Side-chain swaps in an antibody Fv against a UPF0033 domain-containing protein

The target was a UPF0033 domain-containing protein from Acetobacteraceae: MSDIEMTVLDITHEVCPMTFVRTRLALDSLSTGEKLLVRLRGATPLDNVSRSLGLLGHVVEEIQTEADGMTHQLVVLKS

The starting Fv, with its heavy chain (HC) and light chain (LC) each numbered sequentially, was: VH: QVQLVQSGAEVKKPGASVKVSCKAFGYIFKRSITHWVRQAPGQGLEWVGWIVPLWGLTNYAQKFQGRVTMTRDTSISTAYMELSRLRSDDTAVYYCARESVVDEALDIWGQGTMVTVSS VL: DIQMTQSPSSVSASVGDRVTIACRASESVGTYLNWYQQRPGKAPQLLIYAASTLQSGVPSRFSGSGSGTDFTLTINSLQPEDFATYYCQQSYSYPWTFGGGTKLEIK

All structures and outcomes described here were computed, and none was measured.

The first design combined HC R31L in CDR-H1 with HC E104I in CDR-H3, and its complex was predicted to form less readily than that of the start. Leucine still rested against target D28 but lost the arginine's hydrogen bond to that residue's backbone. Isoleucine likewise stayed against target R22, while giving up the glutamate's salt bridge to it, a hydrogen bond to target H13 and a close approach to the like charge of target E14. Either swap could have caused the drop, and the start remained the running best.

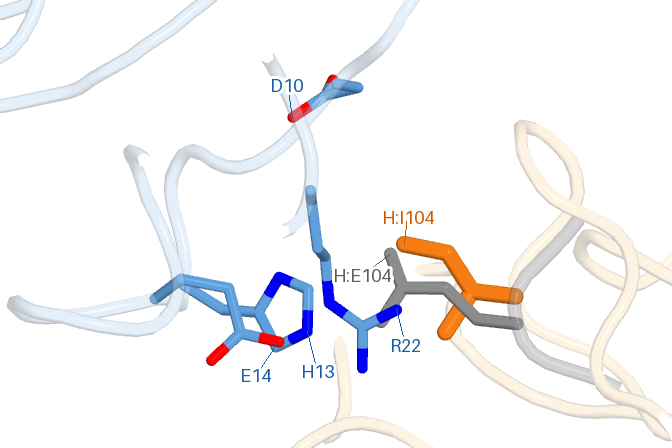
HC E104I beside target D10, H13, E14 and R22, with the old side chain in gray, the new one in orange and target residues in blue. In every panel, a dashed line is a polar contact in that particular model; a bond that most other predictions lack is treated as absent in the text.

The LC W96F variant, in CDR-L3, looked like a worse binder than the running best in the model. Tryptophan had only grazed target R22, and the smaller phenylalanine made no lasting contact. Nearby contacts also shifted, with HC V101 moving from target A26 to R22 and HC V102 leaving target L9. The larger ring may have helped support the surrounding loops.

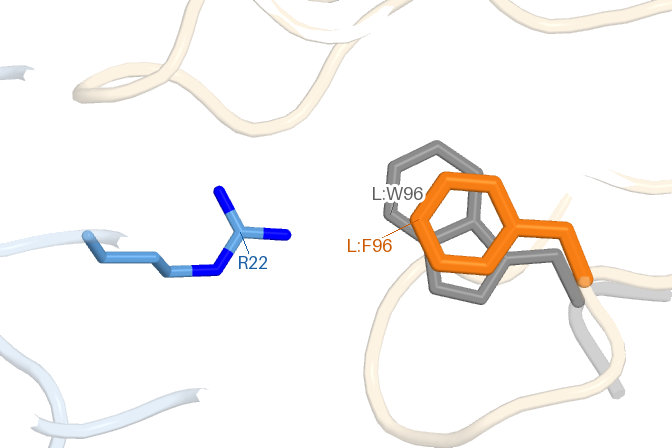
LC W96F beside target R22.

Versus the running best, a design with HC L54T and HC L57P, both in CDR-H2, was predicted to bind worse. HC L54 had leaned on target R24, whereas threonine only skimmed R24 and L25. Proline lost the light contact of HC L57 with target P17 and V21, and HC V52 came away from V21 too. Shorter side chains or proline's backbone constraint might have loosened the loop's fit on the target helix, but the swaps were not separated.

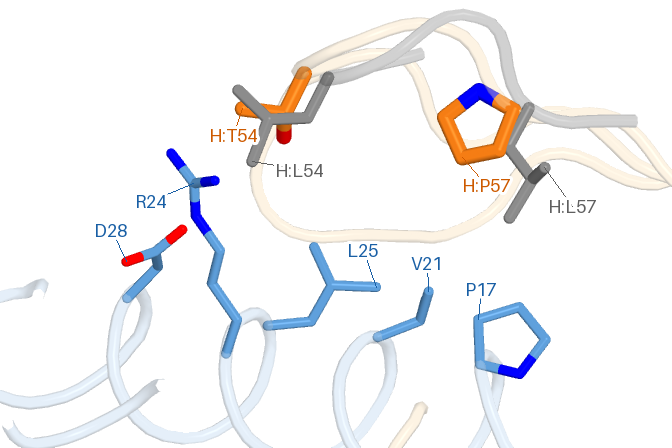
HC L54T and HC L57P beside target P17, V21, R24, L25 and D28.

In brief, the prediction for HC E99Q in CDR-H3 was far worse. Glutamate had formed a salt bridge with target R22, and with glutamine the model could not place the antibody reliably. The two side chains are nearly the same size, which pointed to the lost negative charge as the likely cause.

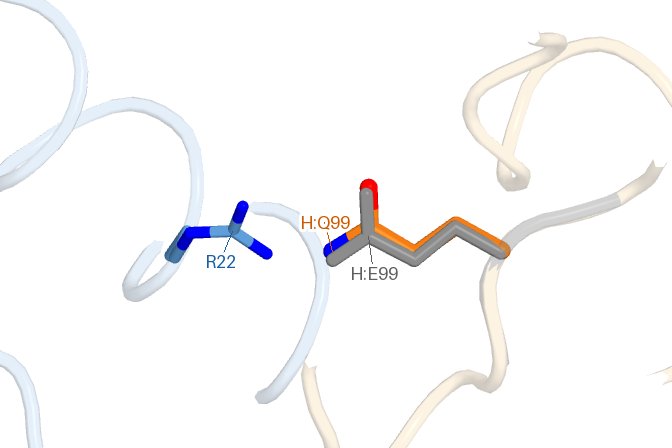
HC E99Q, overlaid on the earlier design's pose, beside target R22.

When HC E104M was tried, predicted binding rose. Methionine lay against target H13 and R22, replacing the glutamate's hydrogen bond and salt bridge and removing a negative charge from beside target E14. HC V101 gained packing and a backbone hydrogen bond with target R22, and LC Y94 gained a hydrogen bond to target E14, although contacts with target A26 and L9 were lost.

Relief of repulsion, together with a flexible side chain that fitted, plausibly outweighed the lost polar bonds. Isoleucine had also removed the charge, but it had not packed against target H13 and had come with a second swap. The HC E104M design became the running best.

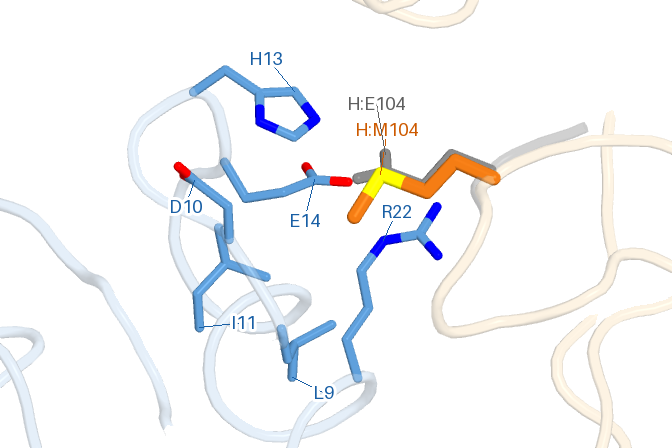
HC E104M beside target L9, D10, I11, H13, E14 and R22.

With LC Y92L in CDR-L3, the complex was expected to form less readily. Both tyrosine and leucine sat against target H13, so the contact itself survived, while elsewhere HC L54 left target R24. A flat aromatic ring may have matched the histidine better than a branched aliphatic chain did.

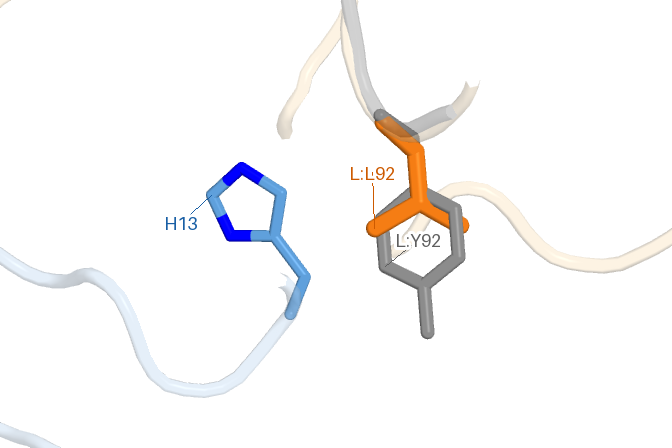
LC Y92L beside target H13.

The HC E99Y variant was modelled as a far worse binder than the running best. The salt bridge to target R22 could no longer form, and no dependable binding arrangement emerged. Like glutamine, tyrosine lacked the charge, and its bulk may have added to the cost.

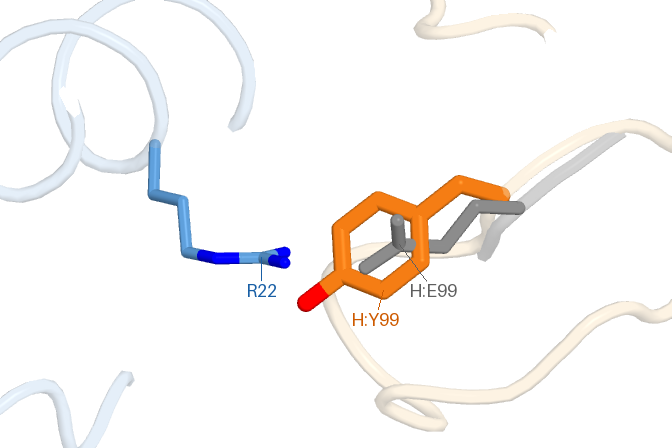
HC E99Y, overlaid on the earlier design's pose, beside target R22.

Compared with the running best, LC Y94M in CDR-L3 was computed to bind far worse. Tyrosine had hydrogen-bonded to both target E14 and R22, whereas methionine kept no stable contact. The contact between HC L54 and target R24 also disappeared. Methionine has no hydroxyl to offer two charged neighbours, which probably accounted for much of the loss.

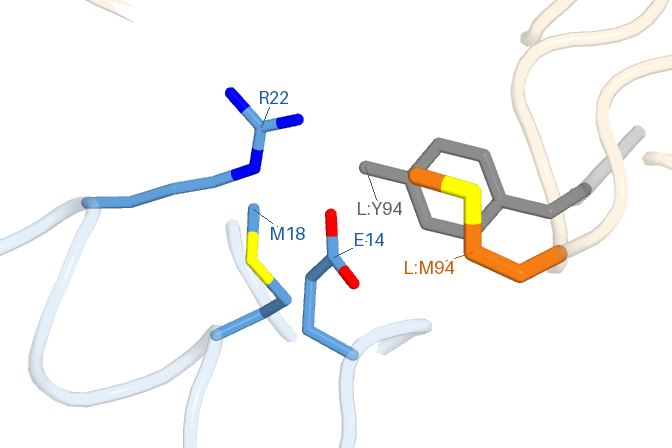
LC Y94M beside target E14, M18 and R22.

In a word, the predicted result of HC V102T in CDR-H3 was worse. Valine had nestled against target T7 in the running best, but threonine only brushed target T7, V8, L9 and A26, and neighbouring HC V101 lost its packing with target R22. The swap replaced a methyl with a hydroxyl at nearly constant size, suggesting that this largely nonpolar patch preferred a nonpolar partner.

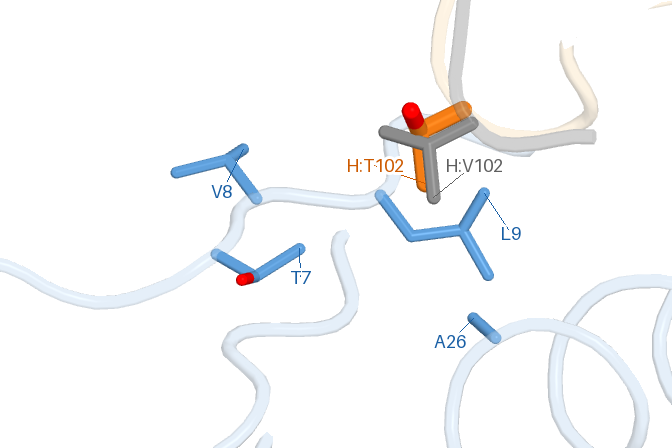
HC V102T beside target T7, V8, L9 and A26.

HC L57D was tried next, and binding dropped steeply, according to the model. Leucine had made only glancing contact with target P17 and V21. Aspartate held none, and HC L54 slipped off target R24. Such small contact changes hardly explained so large an effect, though placing a charge beside a hydrophobic surface may have carried a desolvation cost.

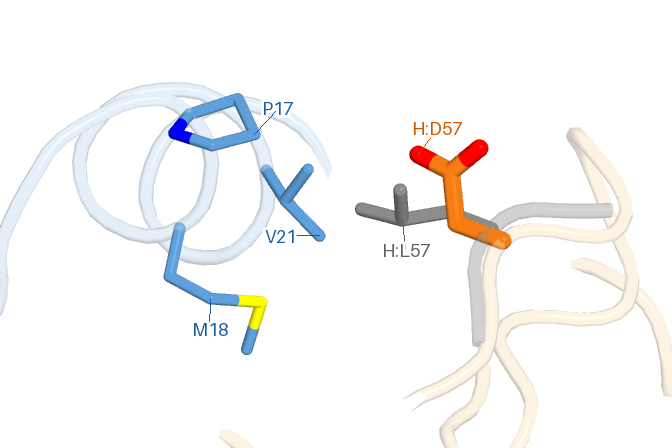
HC L57D beside target P17, M18 and V21.

When HC E99Q was made again, now with HC M104 present, the complex was predicted to form far less readily. As before, removing the salt bridge to target R22 left the model without a trustworthy placement. The improvement at HC position 104 had apparently not relaxed the need for this acid.

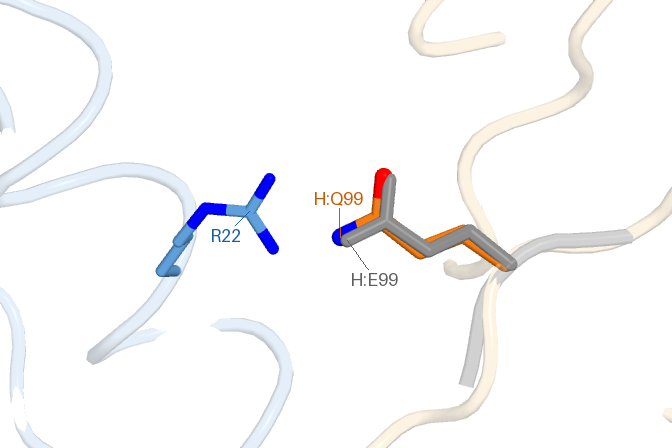
HC E99Q, overlaid on the pose of the earlier HC M104 design, beside target R22.

A design pairing HC L57M with LC Y92K looked weaker than the running best in the prediction. Methionine settled against target P17, M18 and V21, a fuller contact than leucine had made, while lysine scarcely reached target H13, where tyrosine had packed. Losing the ring may have outweighed any gain, consistent with LC Y92L, but the effect of HC L57M alone remained unknown.

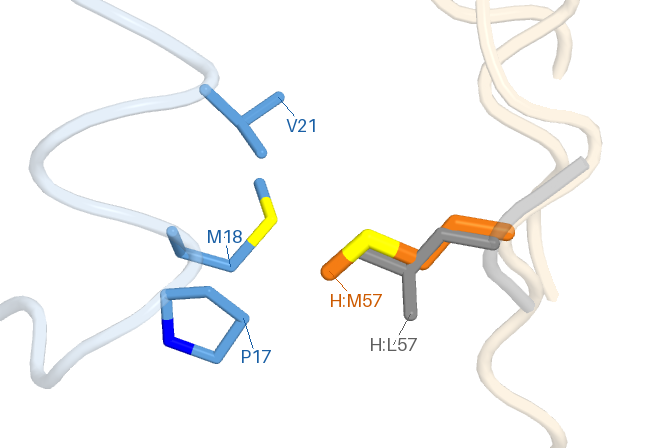
HC L57M beside target P17, M18 and V21.

Versus the running best, HC L54N was predicted to bind about equally well. Asparagine gave up the leucine's contact with target R24 and formed no steady replacement, while HC W55 traded target F20 for L25. The leucine contact therefore seemed dispensable, so its loss was an unlikely explanation for the earlier drops. The swap was not carried forward.

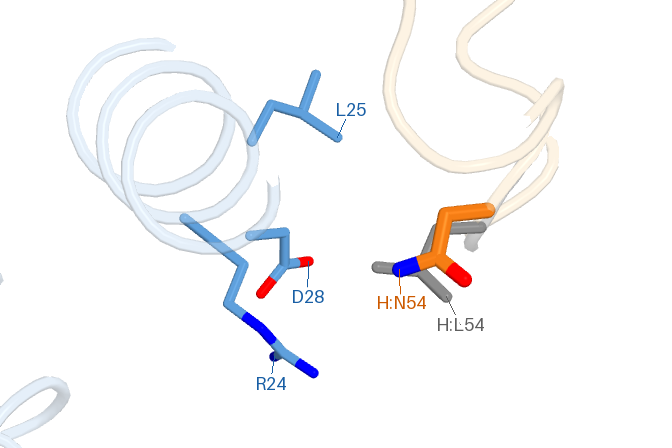
HC L54N beside target R24, L25 and D28.

Put briefly, the computed verdict on HC L54Y with HC E99Y was far worse. The original residues had supplied packing on target R24 and the salt bridge to target R22, and the new complex was too uncertain for its contacts to be read. HC E99Y had been very damaging alone, so this design said little about tyrosine at HC position 54.

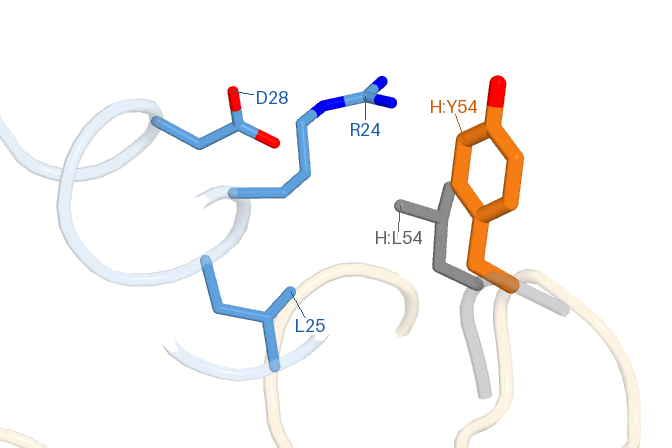
HC L54Y, overlaid on the earlier design's pose, beside target R24, L25 and D28.

When HC V52Y was tried in CDR-H2, modelled binding fell sharply. Valine had fitted against target V21, and with tyrosine the model found no convincing way to seat the antibody. A space suited to a small branched side chain probably could not accommodate the ring.

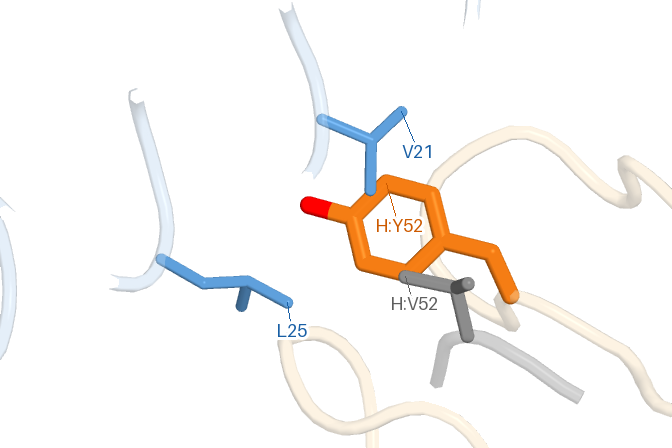
HC V52Y beside target V21 and L25.

With HC K30T in CDR-H1 and HC W55F in CDR-H2, the complex was predicted to form more readily. Threonine, like lysine before it, only grazed target L25. Tryptophan had spread across target F20, V21 and R24, whereas phenylalanine rested on V21 alone, and HC L54 gained contact with target L25. The smaller ring may have let the loop settle, or removing a positive charge may have helped, but neither swap was tested alone. Both joined HC E104M in the running best.

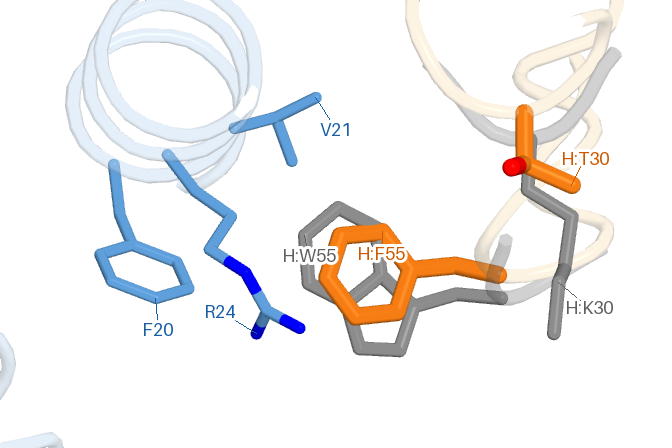
HC W55F and HC K30T, shown with target F20, V21 and R24.

The HC E99D variant looked like a better binder than the running best in the model. Aspartate kept the salt bridge to target R22 with a side chain one methylene shorter. New packing appeared between HC I33 and target R22, HC V101 and target A26, and LC Y94 and target E14. Unlike glutamine and tyrosine, aspartate preserved the charge, and its shorter reach may have drawn the surfaces closer. This swap was kept.

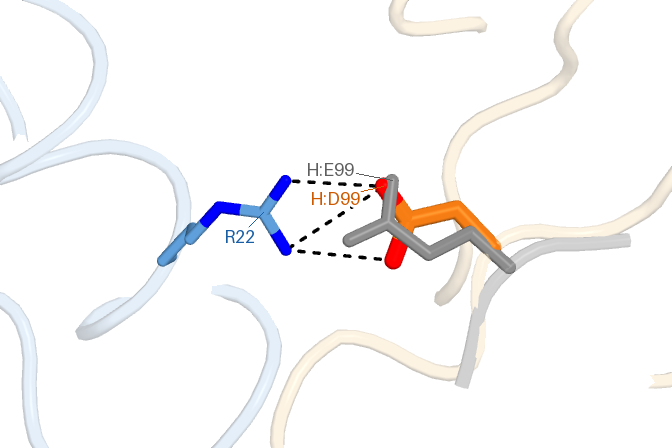
HC E99D beside target R22.

The best design overall carried HC K30T, HC W55F, HC E99D and HC E104M. It had a confidently modelled interface and was predicted to bind far better than the start. Its sequence was: VH: QVQLVQSGAEVKKPGASVKVSCKAFGYIFTRSITHWVRQAPGQGLEWVGWIVPLFGLTNYAQKFQGRVTMTRDTSISTAYMELSRLRSDDTAVYYCARDSVVDMALDIWGQGTMVTVSS VL: DIQMTQSPSSVSASVGDRVTIACRASESVGTYLNWYQQRPGKAPQLLIYAASTLQSGVPSRFSGSGSGTDFTLTINSLQPEDFATYYCQQSYSYPWTFGGGTKLEIK

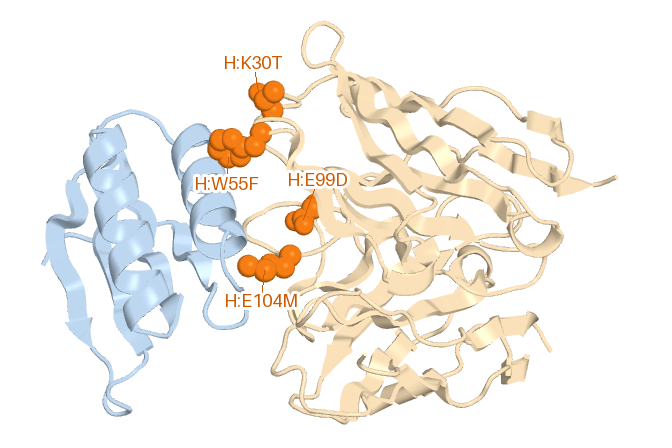
The whole final complex, with the target in pale blue, the binder in pale orange and the side chains that differ from the start as orange spheres.

Taken together, the predictions favored a binder organized around target R22. They called for an acid at HC position 99, with aspartate ahead of glutamate, and for LC Y94 to hydrogen-bond with target E14 and R22. At HC position 104, close to target E14, they preferred methionine to a second acid. Target H13 was best served by the aromatic LC Y92, alongside LC Y32, which hydrogen-bonded to target D10 and H13 but was never varied.

Along the target helix from M18 to L25, the favored design presented a hydrophobic surface made of HC I33, W50, V52, F55 and V101. The results supported a small side chain at HC position 52 and a nonpolar one at HC position 102, by the target strand, while HC F55 was favored only as tested, together with HC T30. HC position 54 tolerated asparagine. The swaps most worth avoiding, by these predictions, were those that neutralized HC position 99, took tyrosine from LC position 94, put a large ring at HC position 52 or placed an acid at HC position 57.